# Mutational analysis of an antibody Fv against a 2Fe-2S ferredoxin-type domain

The starting design was an antibody Fv modelled across a short helix and neighbouring strands of its target, a 2Fe-2S ferredoxin-type domain-containing protein from Betaproteobacteria. All structures and outcomes were computational predictions, untested by experiment.

Target sequence: MSETAPQPVFRVTLLPGGETFDCAADQPLMLAGLAAGVALPWSCRNGTCRTCISQLLQGRIEHNIPWPGLSAEEKAQGWVLPCVACPRSDVTLQCV

Starting design: VH: EVQLVQSGAEVKKPGESLKISCKGSGYKFTFYPIGWVRQMPGKGLEWMGDINTLYGVATYSEKFKVQVTISADKSISTAYLQWSSLKASDTAMYYCARILRLEAEEVLRVFGYWGQGTLVTVSS VL: DIVMTQTPLSLSVTPGQPASISCRSSQSLVDTDGESLLHWYLQKPGQSPQLLIYKASNRFSGVPDRFSGSGSGTDFTLKISRVEAEDVGVYYCSQSFQVPPTFGQGTKVEIK

Binder residues carry the prefix H: (heavy chain) or L: (light chain), and target residues have none. Numbering is sequential along each chain and follows no antibody scheme.

CDR-H1 and CDR-H2 lay against the helix from Glu73 to Gln77 and the nearby Trp79. CDR-H3 ran along the stretch from Leu56 to His63, while the light chain met Gln58, Arg60 and their surroundings. Each step mutated the best design so far, termed the template.

## 1. H:threonine 53 to proline

H:Thr53, in CDR-H2, hydrogen-bonded to Gln77 through both side chain and backbone. Mutation to proline left the Fv a far weaker predicted binder, and the template was kept. No reliable pose emerged. Proline lacks both a hydroxyl and an amide hydrogen, so it probably could not engage Gln77 in the same way.

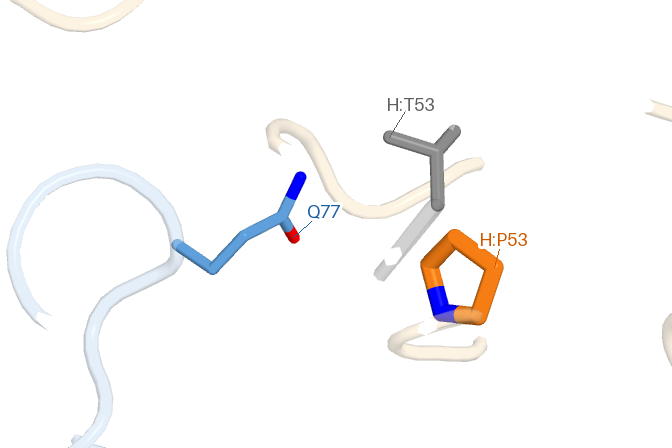
H:threonine 53 to proline beside Gln77, with the old side chain in gray, the new in orange and target residues in blue. Only one of the repeated predictions is pictured each time, with dashes for its possible hydrogen bonds; a bond that most other predictions lack is treated as absent in the text.

## 2. H:threonine 53 to alanine

The same partner of Gln77 was next shortened to alanine. Relative to the template, the predicted outcome was a large loss, with no dependable placement of the Fv. Since alanine retains an ordinary backbone, the missing threonine side chain appeared to matter in itself.

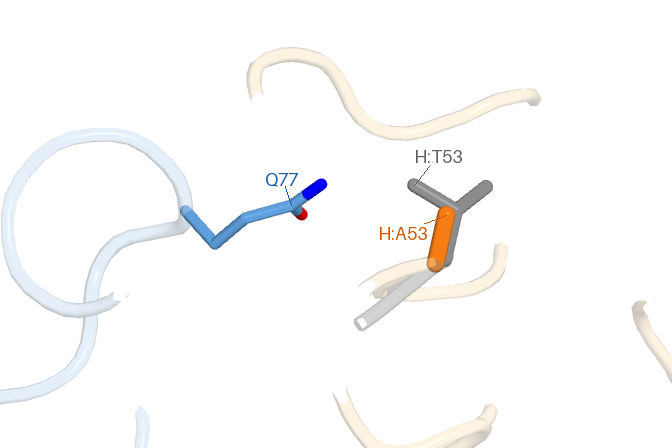
H:threonine 53 to alanine beside Gln77.

## 3. L:aspartate 33 to glutamine and L:valine 99 to tyrosine

L:Asp33 in CDR-L1 rested against Arg60, and L:Val99 in CDR-L3 against Gln58. Mutating both seemed not to matter for predicted binding, and the template stood. L:Gln33 hydrogen-bonded to Arg60, while L:Tyr99 lay against Leu15 and Leu57. Arg60 gained a salt bridge with H:Glu106 but lost its hydrogen bond to L:Thr32, so the changes may have cancelled.

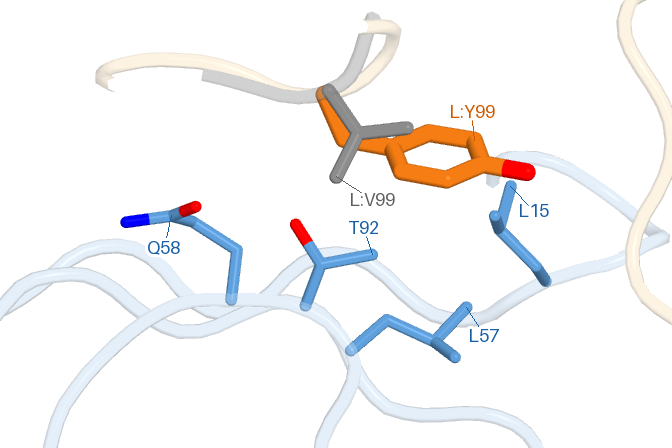
L:valine 99 to tyrosine with Leu15, Leu57, Gln58 and Thr92.

## 4. H:tyrosine 32 to leucine

H:Tyr32, in CDR-H1, only grazed Gln77. In the leucine variant, the modelled interaction was weakened, and the mutation was dropped. Leucine was equally peripheral. Elsewhere, H:Val107 lost a backbone hydrogen bond to Gln58, but salt bridges formed to Glu73 and Arg60, so the contacts gave no clear explanation.

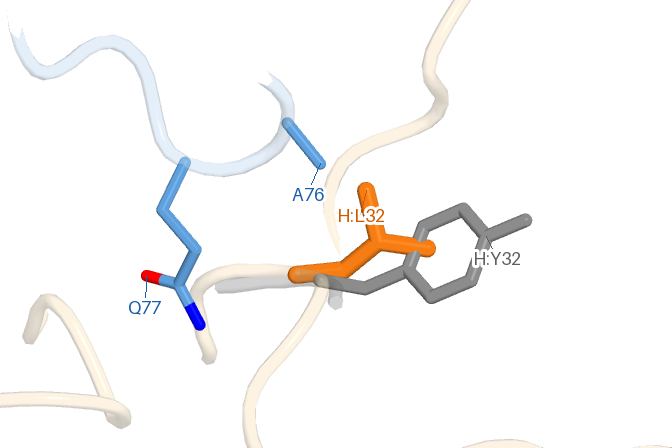
H:tyrosine 32 to leucine near Ala76 and Gln77.

## 5. H:tyrosine 32 to leucine and H:isoleucine 51 to threonine

The same leucine was combined with a mutation at H:Ile51, a CDR-H2 residue that also just brushed Gln77. The pair left the Fv a weaker predicted binder than the template. H:Thr51 made no lasting target contact, H:Leu32 remained marginal, and H:Asn52 lost its hydrogen bond to the Gln77 backbone. The original residues may have helped to shape the contacting loops.

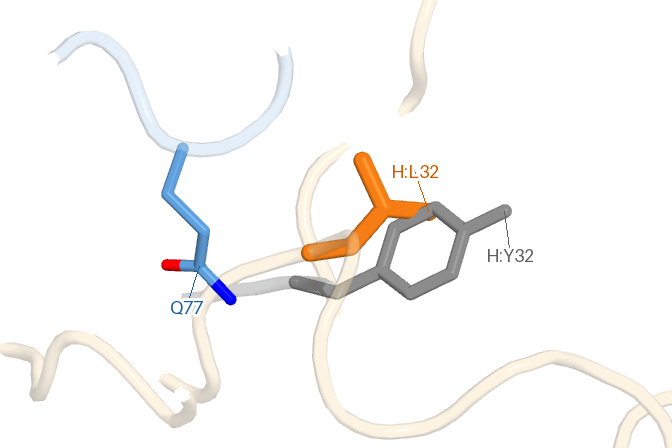
H:tyrosine 32 to leucine near Gln77 in the double mutant.

## 6. H:threonine 53 to valine

Valine placed a methyl group where the hydroxyl of H:Thr53 had bonded to Gln77. The computed outcome against the template was a large loss, without a trustworthy pose. Valine closely matches threonine in size and branching, so the hydroxyl, also absent from proline and alanine, was the likely requirement.

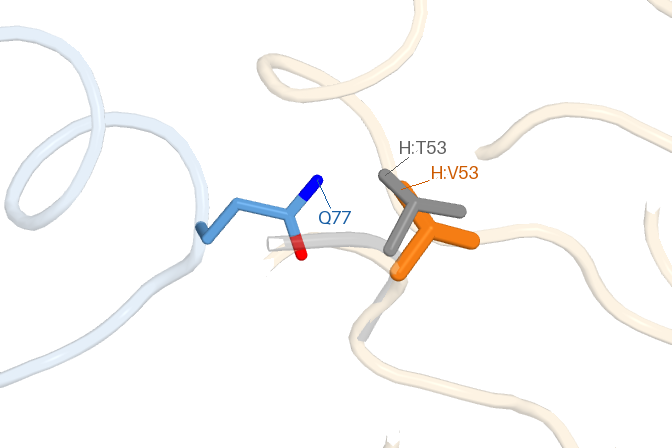
H:threonine 53 to valine beside Gln77.

## 7. H:threonine 30 to tyrosine and H:arginine 101 to tyrosine

H:Thr30 in CDR-H1 hydrogen-bonded to Glu73 and, through its backbone, to Gln77, while H:Arg101 in CDR-H3 touched Ala76. The two tyrosines seemed to hurt predicted binding severely and were discarded. The Fv could not be placed with confidence. The rings may have crowded the helix, although neither could be blamed individually.

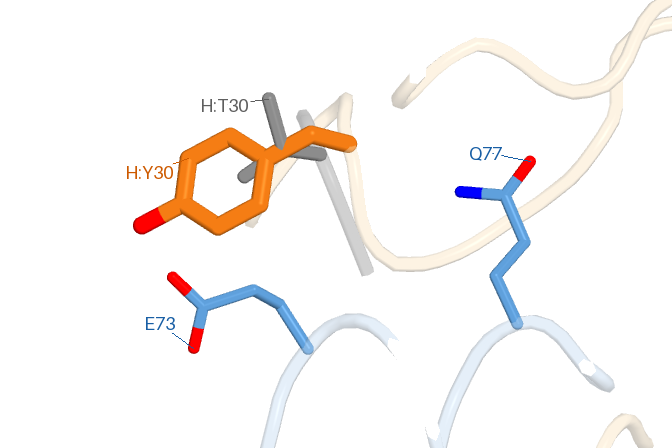
H:threonine 30 to tyrosine with Glu73 and Gln77.

## 8. H:proline 33 to asparagine

H:Pro33, in CDR-H1, sat against Gln77. In the asparagine variant, the predicted interaction was greatly weakened, and proline stayed. There was no reliable pose to interpret, but the rigid ring plausibly supplied both a compact contact surface and a restraint on the loop.

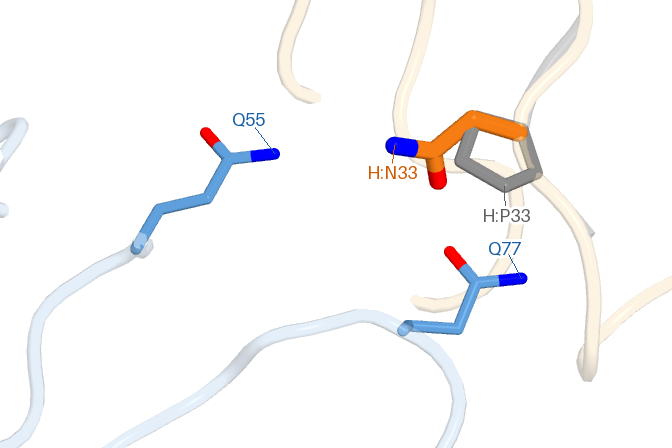
H:proline 33 to asparagine with Gln55 and Gln77.

## 9. H:asparagine 52 to isoleucine and H:leucine 54 to asparagine

Within CDR-H2, H:Asn52 hydrogen-bonded to Gln77 and Trp79, and H:Leu54 lay over Glu73 and Glu74. These mutations left the Fv a far weaker predicted binder than the template, with no well-defined pose. An isoleucine side chain cannot form hydrogen bonds, which offered one explanation, but loss of the leucine's packing could also have contributed.

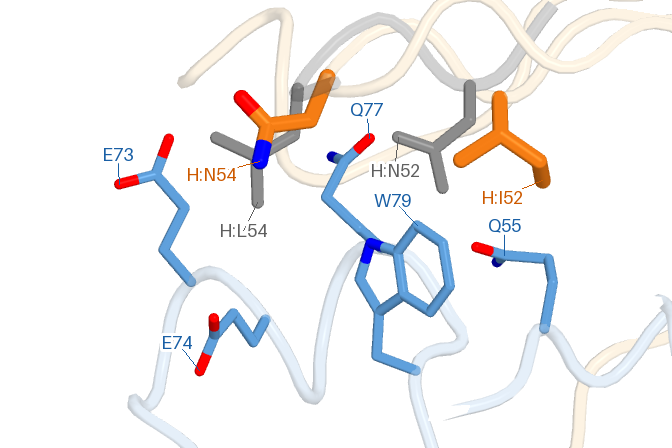
H:asparagine 52 to isoleucine and H:leucine 54 to asparagine with Glu73, Glu74, Gln77 and Trp79.

## 10. H:arginine 109 to methionine

H:Arg109, in CDR-H3, hydrogen-bonded to the backbone of Leu57. With methionine, the predicted outcome was neither gain nor loss, so the starting design remained the template. H:Met109 only skimmed Leu57 and Gln58, and Arg60 lost its polar links to L:Asp31 and L:Thr32. New contacts, including a hydrogen bond from H:Thr59 to Gln94, may have compensated.

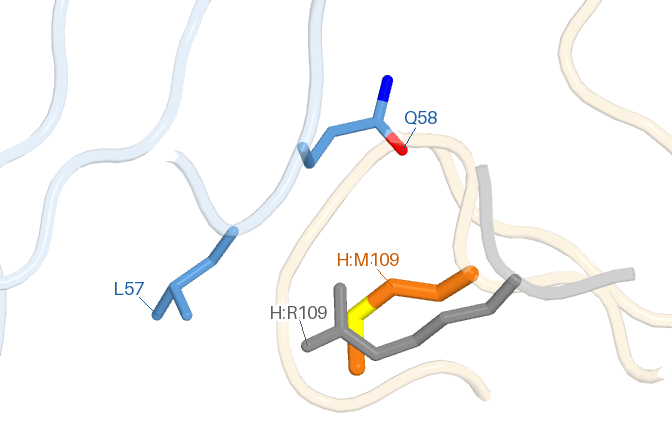
H:arginine 109 to methionine beside Leu57 and Gln58.

## 11. H:leucine 108 to tyrosine

H:Leu108, in CDR-H3, scarcely reached Gln58. Tyrosine seemed to help predicted binding, and this variant became the template. Its ring lay along Gln58, Gly59 and Arg60. Gln58 also gained hydrogen bonds with H:Arg109 and the L:Phe97 backbone, while losing that with the H:Val107 backbone. The longer, flatter side chain probably covered surface around the glycine that leucine had left open.

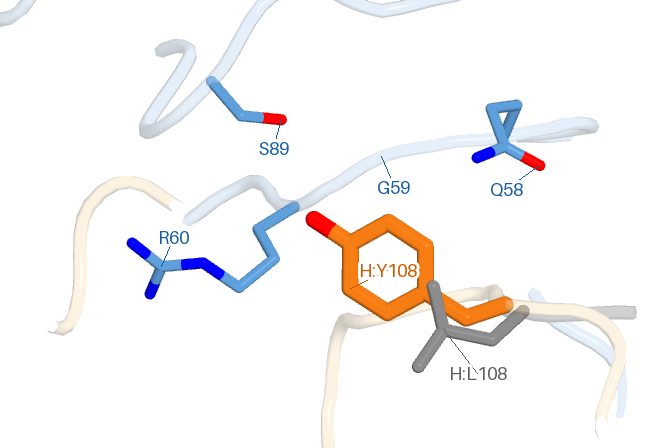
H:leucine 108 to tyrosine with Gln58, Gly59, Arg60 and Ser89.

## 12. H:leucine 54 to tyrosine and H:valine 57 to histidine

In CDR-H2, H:Leu54 contacted Glu73 and Glu74, and H:Val57 leaned on Trp79. In the double mutant, the modelled interaction was sharply weakened, and the template was retained. Neither new residue held a steady target contact, and H:Pro33 parted from Gln77. One or both rings may have been too bulky for this loop's seat on the target.

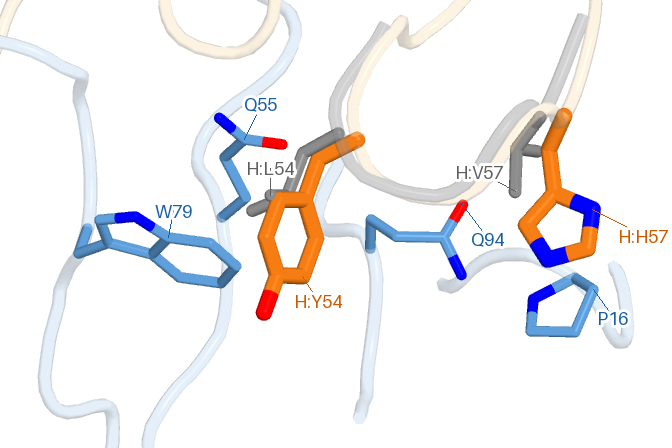
H:leucine 54 to tyrosine and H:valine 57 to histidine with Pro16, Gln55, Trp79 and Gln94, the old binder superposed on the new pose.

## 13. H:asparagine 52 to aspartate and H:glutamate 105 to phenylalanine

H:Asn52 hydrogen-bonded to Trp79 and the Gln77 backbone. H:Glu105, in CDR-H3, paired backbone to backbone with Ile61 and hydrogen-bonded to His63. Compared with the template, the predicted outcome was a loss, and the pair was set aside. H:Phe105 kept the backbone pairing and nestled among Ile61, His63, Leu70, Lys75 and Val80. H:Asp52 held Trp79 but lost Gln77, plausibly because a carboxylate cannot donate a hydrogen bond to a backbone carbonyl.

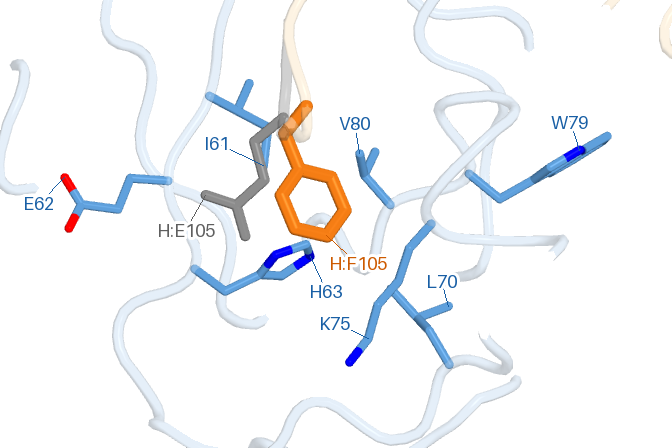
H:glutamate 105 to phenylalanine with Ile61, His63, Leu70, Lys75 and Val80.

## 14. H:phenylalanine 31 to glutamate and H:glutamate 105 to phenylalanine

The mutation of H:Glu105, beside Ile61 and His63, was now paired with one at H:Phe31, which covered Ala72, Glu73 and Ala76 from CDR-H1. Together they seemed to help predicted binding, and both entered the template. H:Phe105 occupied the same largely nonpolar patch, H:Glu31 touched only Ala76, and H:Lys28 gained a salt bridge to Glu73. Burial of the new ring was a plausible source of the gain, which would implicate the aspartate in step 13, but no variant isolated these mutations.

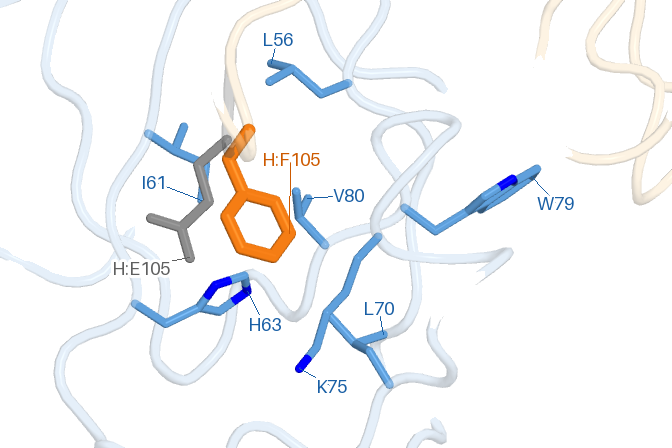
H:glutamate 105 to phenylalanine with Leu56, Ile61, His63, Leu70, Lys75 and Val80.

## 15. H:glutamate 106 to leucine

H:Glu106, in CDR-H3, lay against Arg60. Leucine left the Fv a weaker predicted binder and was not adopted. It still touched Arg60, which formed salt bridges with H:Glu103 and L:Asp33, but H:Tyr108 lost its packing from Gln58 to Arg60. The glutamate's charge may have helped to position the arginine for that packing.

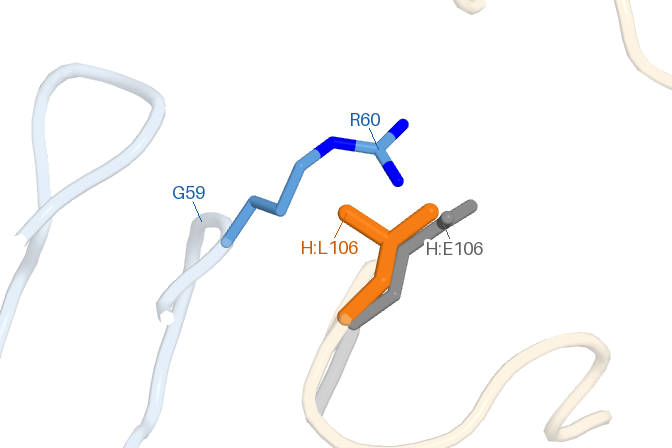
H:glutamate 106 to leucine beside Gly59 and Arg60.

## 16. L:phenylalanine 97 to lysine and L:valine 99 to leucine

Both CDR-L3 residues met Gln58, L:Phe97 through a backbone hydrogen bond and L:Val99 through packing. The computed outcome against the template was a gain, and both mutations were carried forward. The new residues made the same contacts, and H:Tyr108 added a hydrogen bond to Ser89. A subtle adjustment of the loops was possible, but the contacts did not reveal which mutation mattered.

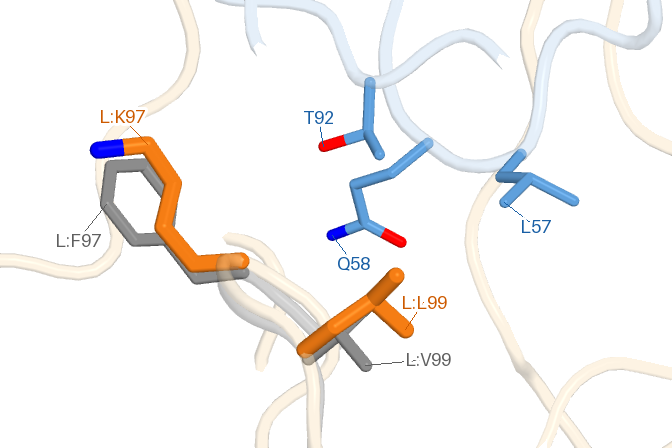
L:phenylalanine 97 to lysine and L:valine 99 to leucine with Leu57, Gln58 and Thr92.

## 17. H:tyrosine 108 to valine and L:glutamine 98 to asparagine

H:Tyr108 now spanned Gln58 to Arg60 and bonded to Ser89, whereas L:Gln98 in CDR-L3 hardly touched Gln58. In this variant, the predicted interaction was greatly weakened, and the template stood. Neither shorter residue maintained contact with the target. Loss of the tyrosine was the likelier cause, given step 11, though the light-chain mutation could not be excluded.

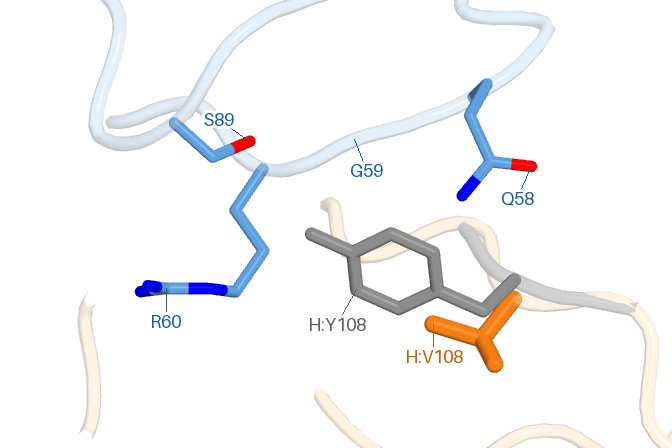
H:tyrosine 108 to valine with Gln58, Gly59, Arg60 and Ser89.

## 18. H:tyrosine 55 to leucine and L:aspartate 31 to glutamine

H:Tyr55 in CDR-H2 hydrogen-bonded to Glu74 and rested on Trp79, while L:Asp31 in CDR-L1 formed a salt bridge with Arg60. The mutations seemed to hurt predicted binding and were not kept. H:Leu55 contacted Gln55, Trp79 and Gln94 but not Glu74, L:Gln31 only brushed Arg60, and other contacts with Glu73 and Gln77 lapsed. Removal of the hydroxyl, the charge or both could have been responsible.

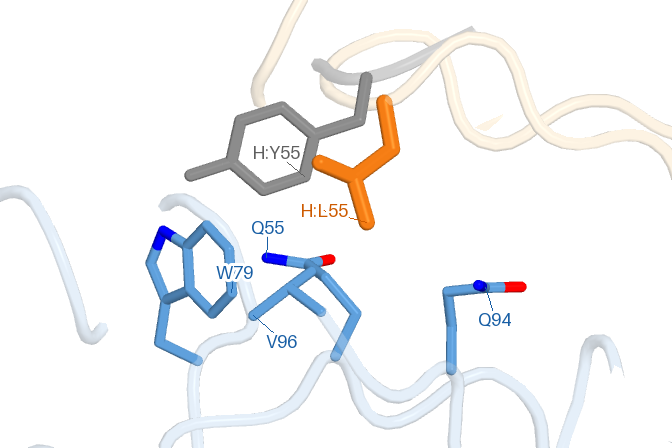
H:tyrosine 55 to leucine with Gln55, Trp79, Gln94 and Val96, the old binder superposed on the new pose.

## The final design and the target's preferences

The best design was the template from step 16, predicted to bind far better than the start and with a confidently modelled interface. Its new residues were H:Glu31, H:Phe105, H:Tyr108, L:Lys97 and L:Leu99.

Final design: VH: EVQLVQSGAEVKKPGESLKISCKGSGYKFTEYPIGWVRQMPGKGLEWMGDINTLYGVATYSEKFKVQVTISADKSISTAYLQWSSLKASDTAMYYCARILRLEAFEVYRVFGYWGQGTLVTVSS VL: DIVMTQTPLSLSVTPGQPASISCRSSQSLVDTDGESLLHWYLQKPGQSPQLLIYKASNRFSGVPDRFSGSGSGTDFTLKISRVEAEDVGVYYCSQSKQLPPTFGQGTKVEIK

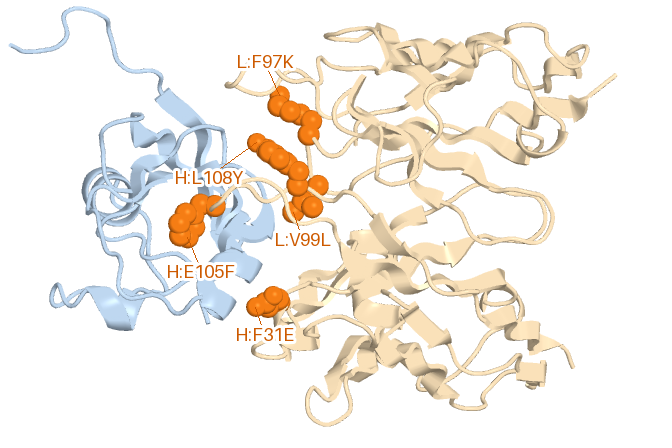
The final complex, with the target in pale blue, the binder in pale orange and side chains that differ from the start as orange spheres.

At the helix, the predictions favored compact hydrogen-bonding residues around Gln77, namely H:Thr30, H:Asn52 and, on the clearest evidence, H:Thr53. H:Pro33 supported this group, while H:Leu54, H:Tyr55 and H:Val57 covered the surface from Glu73 to Trp79.

Along the strands, they favored aromatic residues in CDR-H3: tyrosine at H:108 over Gln58 to Arg60 and, together with H:Glu31, phenylalanine at H:105 against Ile61, Leu70 and Val80. The best design also retained backbone pairing through H:105 and H:107, acidic residues at H:106 and L:31 near Arg60, and CDR-L3 contacts with Gln58. Positions H:109 and L:99 tolerated some variation.

The changes to avoid, according to the predictions, were removal of the H:53 hydroxyl, replacement of H:Tyr32 or H:Pro33, and a nonpolar residue at H:106. Paired mutations argued less directly against losing the H:52 amide, the H:55 tyrosine or the L:31 charge, against a small residue at H:108, and against bulky rings at H:30, H:54, H:57 or H:101.